Engineer: The target is an acyl carrier protein from unclassified Acidobacteriota: MNADEIRTAIRKSVNRITGVAADDIRDTSSYRDDLGLDSLSMLELTVDIEYAFKIKVPEERLATIKTVNDTIQLVQEFLPAQA

The starting binder is a nanobody: QVQLQESGGGLVEAGGSLRLSCLGSGLTFGLHANGWFRQAPGKEREFVASIFTRTGNTNYADSVKGRFTISRDNAKNTVYLQMSSLKPEDTAVYYCAGFGPGSPPVWGQGTQVTVSS

Predicted complex (target, then binder):
Amino acid sequence: MNADEIRTAIRKSVNRITGVAADDIRDTSSYRDDLGLDSLSMLELTVDIEYAFKIKVPEERLATIKTVNDTIQLVQEFLPAQA
Amino acid sequence: QVQLQESGGGLVEAGGSLRLSCLGSGLTFGLHANGWFRQAPGKEREFVASIFTRTGNTNYADSVKGRFTISRDNAKNTVYLQMSSLKPEDTAVYYCAGFGPGSPPVWGQGTQVTVSS
């Protein structure tokens, strides 16, 4: 799966949730520190991502996600071999 | 209009159990996940548990793991939170939320849980 496709989906979701422009959301952006997401917003993001890519995200892995890049890596790890 | 209504709260002694219910109306296809959140007076709202409808994946806050179980009865459009081994620090208003992709959360009005020592 192409990381650019994953990044685009994350940016779209974060833009909807926070109002931050998609172009201002970088791989290094911290959800909490830079983008202002709280636990509720992280669940919203997870719903969007799990739906978009048909993946399951274990609860302990949600706690480790700090940045957009972390999320890209997580999605790539949990993607089925082919969508 | 989509609405959620919590019930089942009340006063319970420490170590006791309660089951909260969250009844949805006006929605069946828009919710891909449900969650329980809680807020004690003077504190920020805190995630408790979530369940994804399609996958069955559940998530819990560390503070409730092993004590609380979230479940969903799709036929009744109802989400449950089974709470066991309750502690005074579990005292809060508990809110149910519904989550659909690309949409803001839908919230219930809350149900009070009070755990006495």
């Amino acid at each position: 799966m192409n990381a650019d496709e994953i990044r685009t989906a994350i940016r779209k979701s974060v833009n909807r949730i926070t109002g931050v422009a998609a172009d201002d959301i970088r791989d290094t952006s911290s959800y909490r520190d830079d983008l202002g997401l709280d636990s509720l917003s992280m669940l919203e993001l997870t719903v969007d991502i799990e739906y978009a890519f048909k993946i399951k995200v274990p609860e302990e892995r949600l706690a480790t996600i700090k940045t957009v890049n972390d999320t890209i890596q997580l999605v790539q790890e949990f993607l089925p071999a082919q969508a | 209009q989509v609405q959620l209504q919590e019930s089942g709260g009340g006063l319970v002694e420490a170590g006791g159990s309660l089951r909260l219910s969250c009844l949805g109306s006006g929605l069946t296809f828009g919710l891909h996940a449900n969650g329980w959140f809680r807020q004690a007076p003077g504190k920020e709202r805190e995630f408790v548990a979530s369940i994804f409808t399609r996958t069955g994946n559940t998530n819990y806050a560390d503070s409730v793991k092993g004590r609380f179980t979230i479940s969903r009865d799709n036929a009744k459009n109802t989400v449950y939170l089974q709470m066991s081994s309750l502690k005074p620090e579990d005292t809060a208003v508990y809110y149910c939320a519904g989550f659909g992709p690309g949409s803001p959360p839908v919230w219930g009005q809350g149900t009070q849980v009070t755990v006495s020592s």

Where does it sit?

Analyst: Mostly against the target's helices. Every structure and binding effect here is computed, not measured, and numbering is sequential along each chain. Binder F37, S50, F52, F99 and W107 cover a hydrophobic patch around target L40, L43 and V47. CDR3 also reaches target R16, E44, D48 and Y51, while CDR2 meets the target loop carrying K56 and V57.

Engineer: The first candidate is T55->S + N57->L in CDR2. What happens?

Analyst: Binder T55 rests against target K56, and N57 hydrogen-bonds to the backbone of target V57. Computed binding goes up, making this the parent sequence for further swaps. S55 keeps its contact, while L57 trades the hydrogen bond for packing against target P58. That nonpolar contact may help, but neither swap is tested alone.

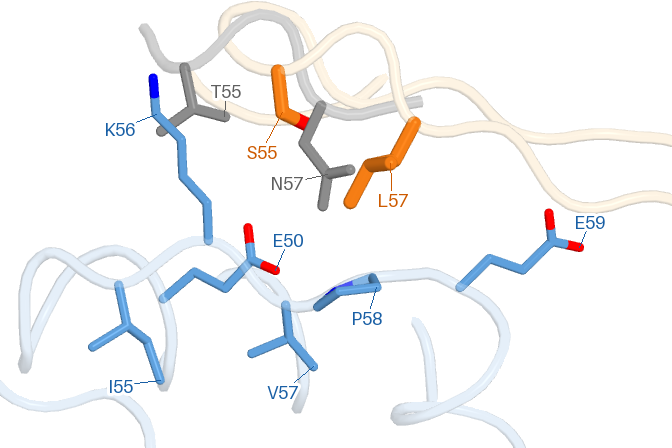
T55->S + N57->L near target K56, V57 and P58, with old side chains gray, new ones orange and target residues blue. Here and below, any dashes link polar atoms that lie close in one sampled model; the text goes by what most predictions agree on, which may be fewer bonds.

Engineer: What about L57->N + G102->F?

Analyst: Binder L57 touches target P58, and G102 in CDR3 makes a backbone hydrogen bond to target D48. The pair is predicted to be advantageous and is kept. N57 regains its original bond. F102 retains the backbone bond and nestles among target K12, S13, D48, Y51 and A52. Burying that surface plausibly helps, though the swaps share the credit.

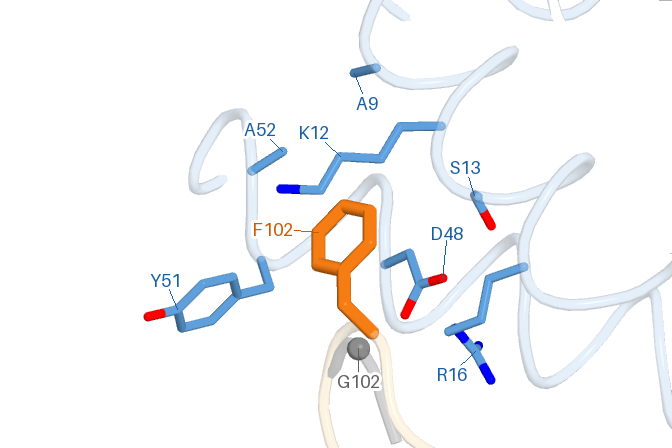
G102->F among target K12, S13, D48, Y51 and A52.

Engineer: And H32->T + P105->L?

Analyst: H32 in CDR1 lies against target V47 and Y51, and P105 in CDR3 against target E44. Computed binding goes down sharply, so the parent sequence stays. The binder can no longer be placed reliably, leaving no new contacts to interpret. Losing the histidine's packing or the proline's rigidity could be responsible.

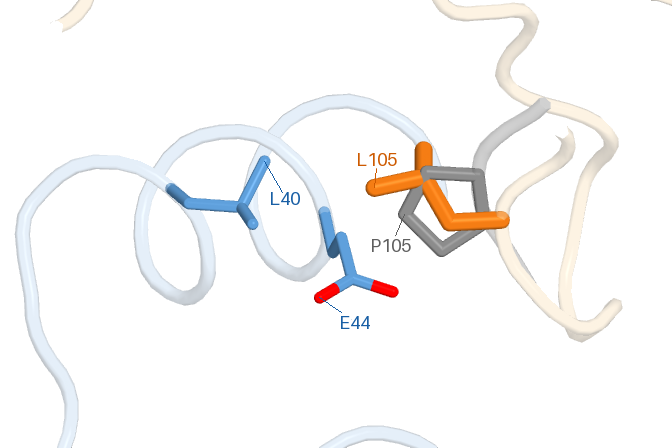
P105->L beside target L40 and E44.

Engineer: How does P101->N + S103->R fare?

Analyst: In CDR3, P101 leans on target Y51, and the S103 backbone hydrogen-bonds to target R16. This candidate is predicted to be severely damaging and is dropped. No dependable bound arrangement emerges. Removing proline may loosen the loop, or arginine may repel target R16.

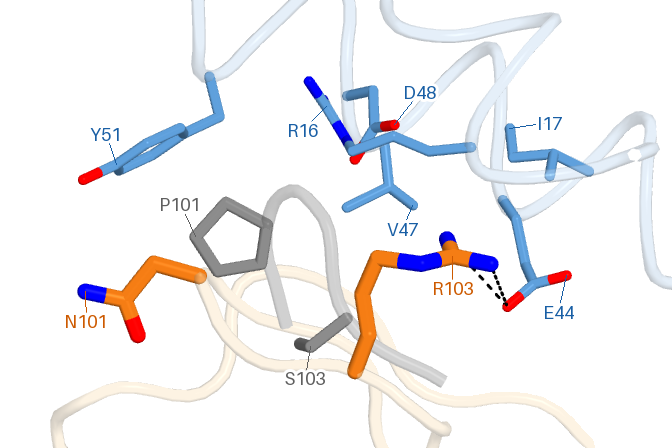
P101->N + S103->R near target R16, D48 and Y51.

Engineer: What does T58->V + F102->L do?

Analyst: T58 in CDR2 grazes target E59, while binder F102 spans target K12, S13, D48, Y51 and A52. Computed binding holds about level, and the parent sequence is unchanged. V58 remains peripheral, and L102 keeps only the packing and backbone bond with target D48. The ring's wider contacts therefore seem dispensable, at least in this pairing.

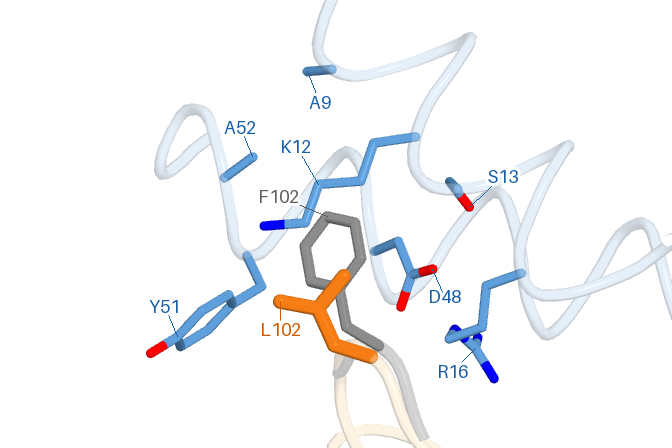
F102->L amid target K12, S13, D48 and Y51.

Engineer: What of H32->Y + N34->T in CDR1?

Analyst: Binder H32 contacts target V47 and Y51, and N34 has no consistent partner. The swaps are predicted to be tolerated, without a gain, and are not kept. Y32 touches the same residues, and T34 stays out of contact. One flat ring can apparently stand in for another here.

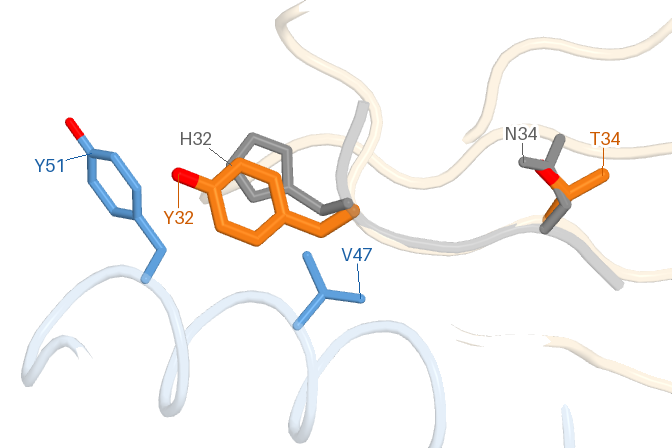
H32->Y + N34->T with target V47 and Y51.

Engineer: And R54->E on its own?

Analyst: R54 in CDR2 only brushes target K56. Computed binding goes up, and the swap joins the parent sequence. E54 forms a salt bridge with that lysine. The likely benefit is that opposite charges now meet where two positive side chains were neighbors.

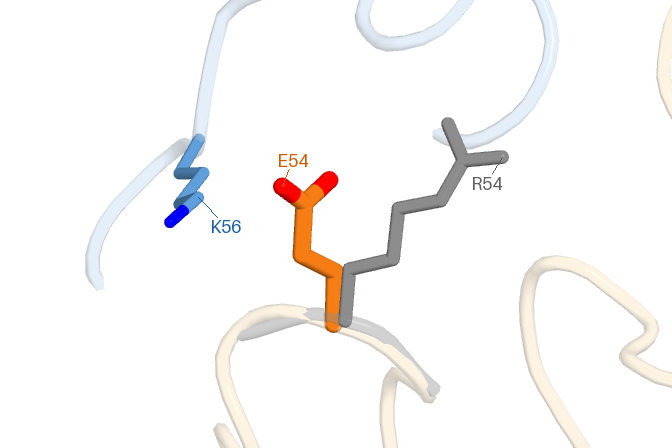
R54->E next to target K56.

Engineer: What happens with F102->I?

Analyst: Binder F102 lies across target K12, S13, D48, Y51 and A52. The swap is predicted to be highly damaging, so phenylalanine stays. I102 keeps the backbone bond to target D48 but packs only against target R16. Since leucine also sheds contacts and is tolerated, lost packing is an incomplete explanation. Isoleucine branches closer to the backbone, which may suit this loop poorly.

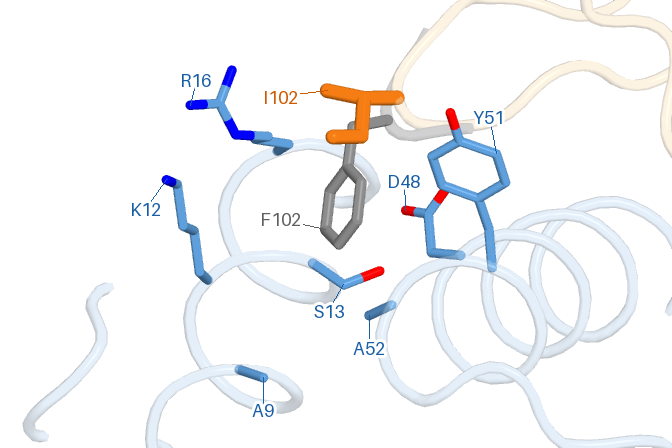
F102->I near target K12, R16, D48 and Y51.

Engineer: How about P101->I + P104->E?

Analyst: Binder P101 sits on target Y51, and P104 skims target R16 and E44. Computed binding goes down, and both prolines remain. I101 still meets target Y51, while E104 forms a salt bridge with target R16 but approaches the negative target E44. Binder H32 also loses target V47, and F102 loses target A52. Repulsion and a reshaped loop may outweigh the bridge.

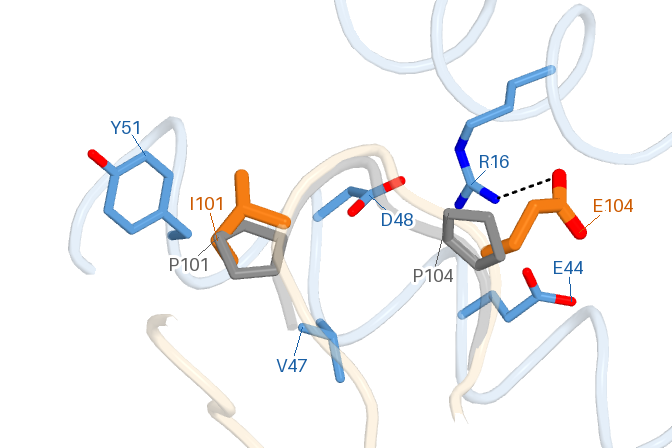
P101->I + P104->E alongside target R16, E44 and Y51.

Engineer: What is the prediction for S50->Q + P105->L?

Analyst: S50 in CDR2 touches target L43, and binder P105 touches target E44. Computed binding goes down steeply, and the candidate is discarded. Its placement is too uncertain to read contacts from. Both candidates containing P105->L behave this way, which casts suspicion on that swap without isolating it.

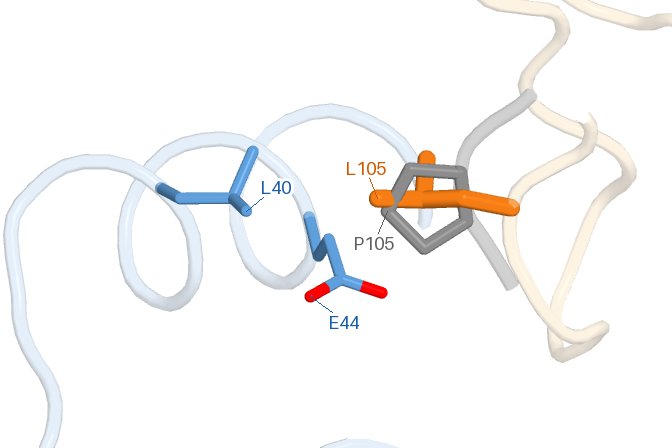
P105->L with target L40 and E44 nearby.

Engineer: And N59->H + S103->E?

Analyst: N59 in CDR2 just reaches target E59, and binder S103 bonds through its backbone to target R16. The predicted effect is neutral, so the parent sequence stands. H59 packs against target E59, and E103 keeps the backbone bond without adding a salt bridge. That bond probably depends little on the side chain.

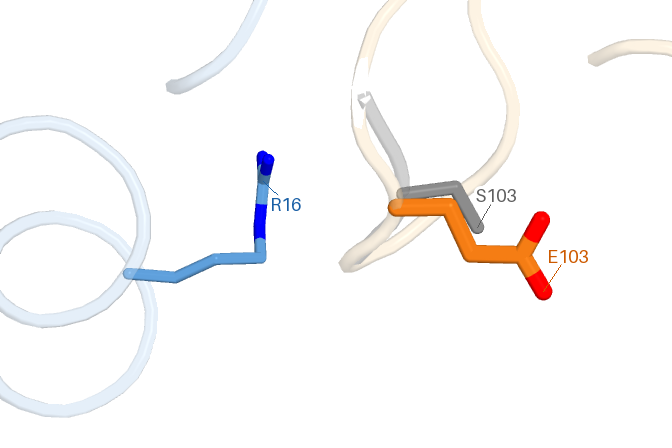
S103->E beside target R16.

Engineer: What comes of F29->S + G30->S?

Analyst: Neither CDR1 residue has a lasting contact with the target. The pair is predicted to be advantageous and is carried forward. Neither serine makes a steady contact either, and binder F99 loses its packing against target V47. The contacts do not explain this gain.

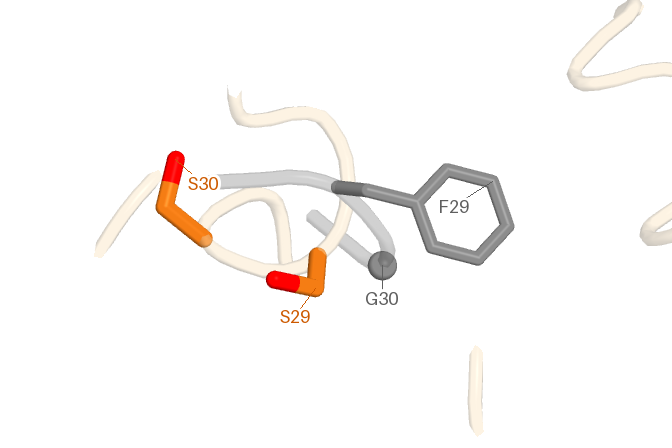
F29->S + G30->S, with no target residue close enough to draw.

Engineer: How does F52->Y + F99->N turn out?

Analyst: Binder F52 covers target L43, T46, V47 and E50, while F99 covers target L40, L43 and E44. Computed binding goes far down, so both phenylalanines stay. Y52 retains only target L43 and T46, and N99 only target L43. Both swaps add polarity over the hydrophobic patch, a likely cost, though their shares are unknown.

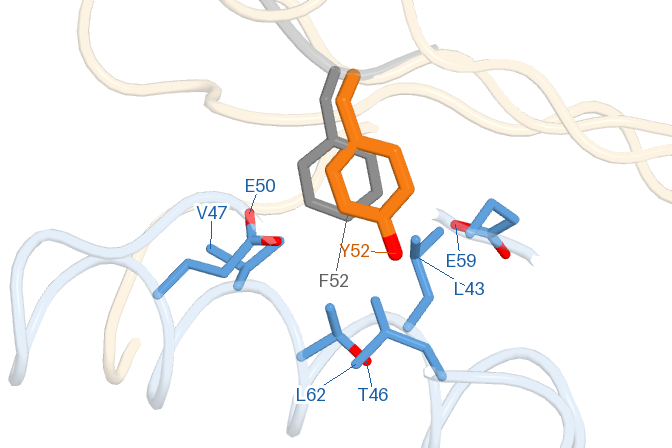
F52->Y facing target L43, T46, V47 and E50.

Engineer: What about S103->N alone?

Analyst: Binder S103 has its backbone bond to target R16. Asparagine is predicted to be tolerated, with no real change, and is not adopted. The bond persists, and binder P101 picks up target V47. As with glutamate, the main chain seems to do the work.

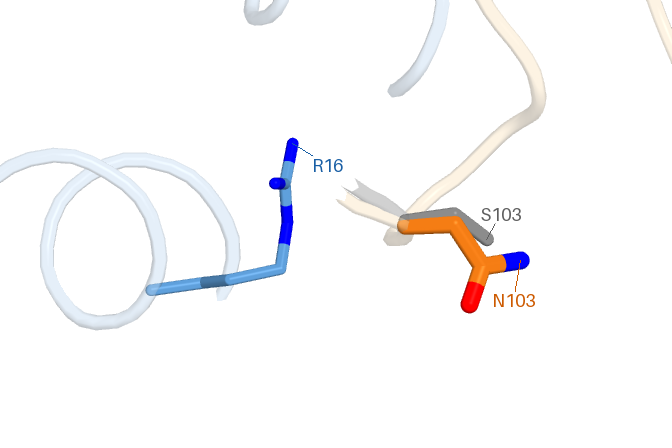
S103->N next to target R16.

Engineer: And F102->Y?

Analyst: Binder F102 contacts target K12, S13, D48, Y51 and A52. Computed binding is essentially unchanged, and the parent sequence keeps phenylalanine. Y102 adds a hydrogen bond to the backbone of target A9, loses target A52 and preserves the rest. The new bond may merely repay the cost of taking the hydroxyl out of water.

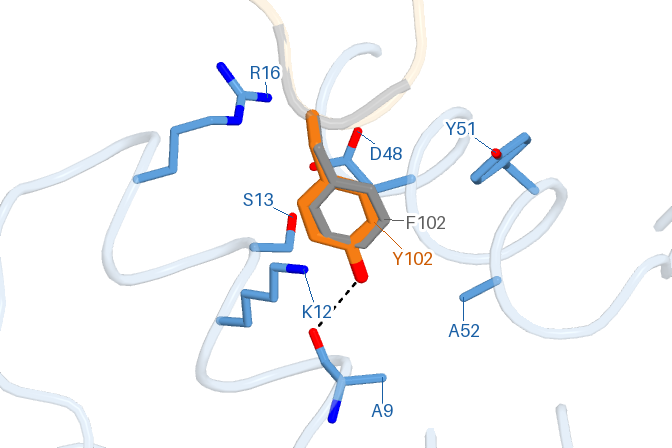
F102->Y among target A9, K12, S13, D48, Y51 and A52.

Engineer: What does P101->H do?

Analyst: Binder P101 rests on the ring of target Y51. Histidine is predicted to be strongly damaging and is rejected. H101 still touches that tyrosine, and binder F99 regains target V47, but F102 loses target Y51. Proline probably holds the loop in shape, consistent with the losses in candidates carrying asparagine or isoleucine here.

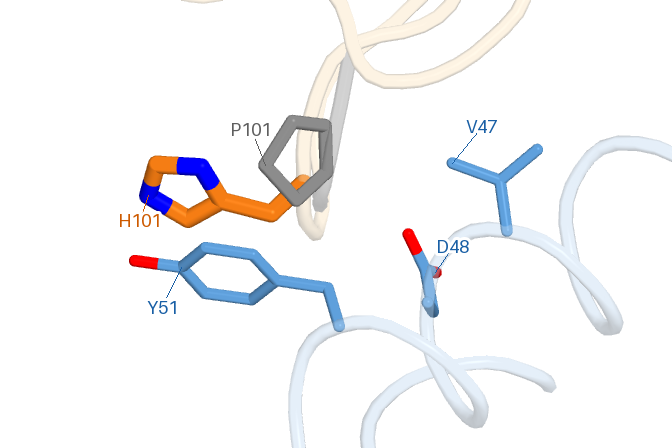
P101->H near target V47, D48 and Y51.

Engineer: How about A33->V?

Analyst: A33 in CDR1 makes only glancing contact with target V47. Computed binding goes down a long way, so alanine remains. V33 and binder P101 now press on target V47, but binder F52 loses target L43 and V47, and H32 loses target Y51. The extra bulk seems to wedge neighboring rings away from the surface.

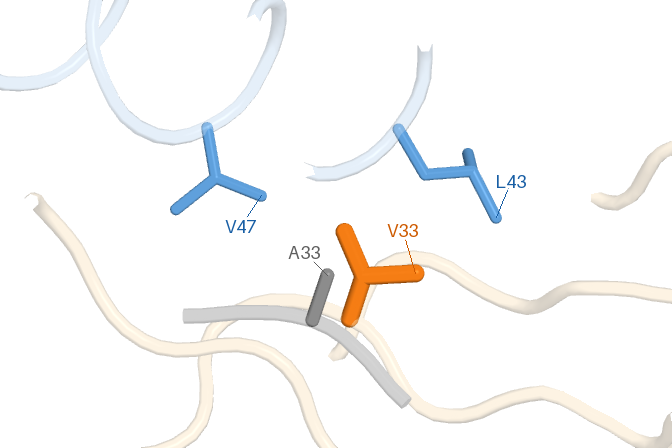
A33->V beside target L43 and V47.

Engineer: What happens with S50->G + G100->N?

Analyst: Binder S50 meets target L43, while G100 in CDR3 grazes target V47 and D48. The pair is predicted to be damaging and is set aside. G50 loses its contact and N100 remains marginal, although binder F99 and P101 gain target V47. Uncovering target L43 may be the cost, but either swap could contribute.

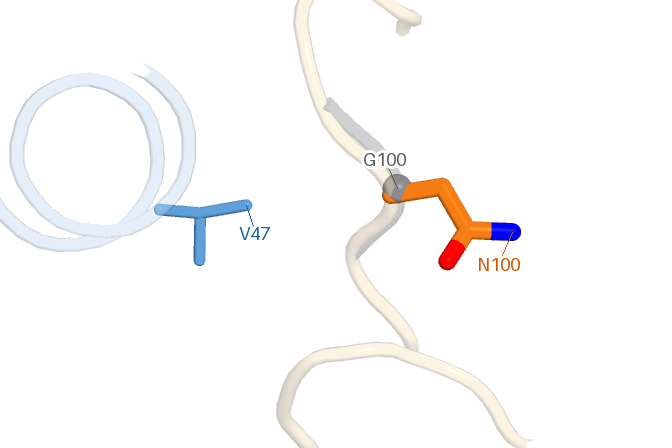
G100->N near target V47.

Engineer: And G100->R?

Analyst: Binder G100 again has only faint contact with target V47 and D48. Computed binding goes up, and arginine is kept. R100 hardly engages those residues either, while binder F99 recovers target V47. That recovery also appears in candidates predicted to bind worse, so the contacts leave the gain unexplained.

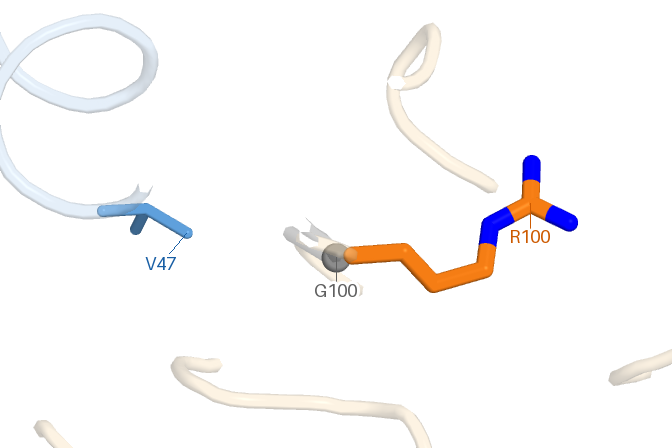
G100->R near target V47.

Engineer: Which sequence is best overall?

Analyst: This last candidate: QVQLQESGGGLVEAGGSLRLSCLGSGLTSSLHANGWFRQAPGKEREFVASIFTESGNTNYADSVKGRFTISRDNAKNTVYLQMSSLKPEDTAVYYCAGFRPFSPPVWGQGTQVTVSS

It carries F29->S + G30->S + R54->E + T55->S + G100->R + G102->F. Its computed binding is far above the starting design's, and its interface is predicted with confidence.

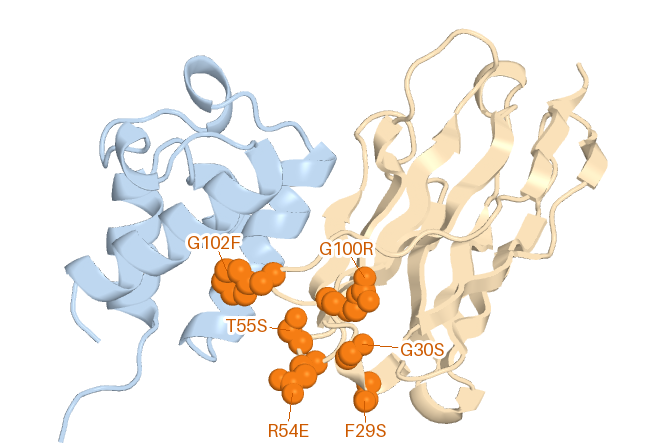
The final complex, with the target pale blue, the binder pale orange and side chains that differ from the start as orange spheres.

Engineer: So what does this target want from a binder?

Analyst: The predictions favor a hydrophobic center, with binder F37, F52, F99 and W107 covering the patch formed by target L40, L43 and V47. Small side chains at binder 33 and 50 and a ring at 32 fit alongside. In CDR2, they favor an acid at 54 facing target K56, with S55 and N57 lying along the same target loop.

In CDR3, they favor keeping the prolines, most clearly P101, and the backbone bonds from binder 102 and 103 to target D48 and R16. Position 102 accepts phenylalanine, tyrosine and apparently leucine, while 103 accepts serine, asparagine or glutamate. Binder R100 and the paired serines at 29 and 30 are also favored, for unclear reasons.

The predictions argue against isoleucine at binder 102, valine at 33, and making 52 and 99 more polar together. An added contact or salt bridge is no assurance of better computed binding, particularly when it disturbs neighboring packing or brings like charges together.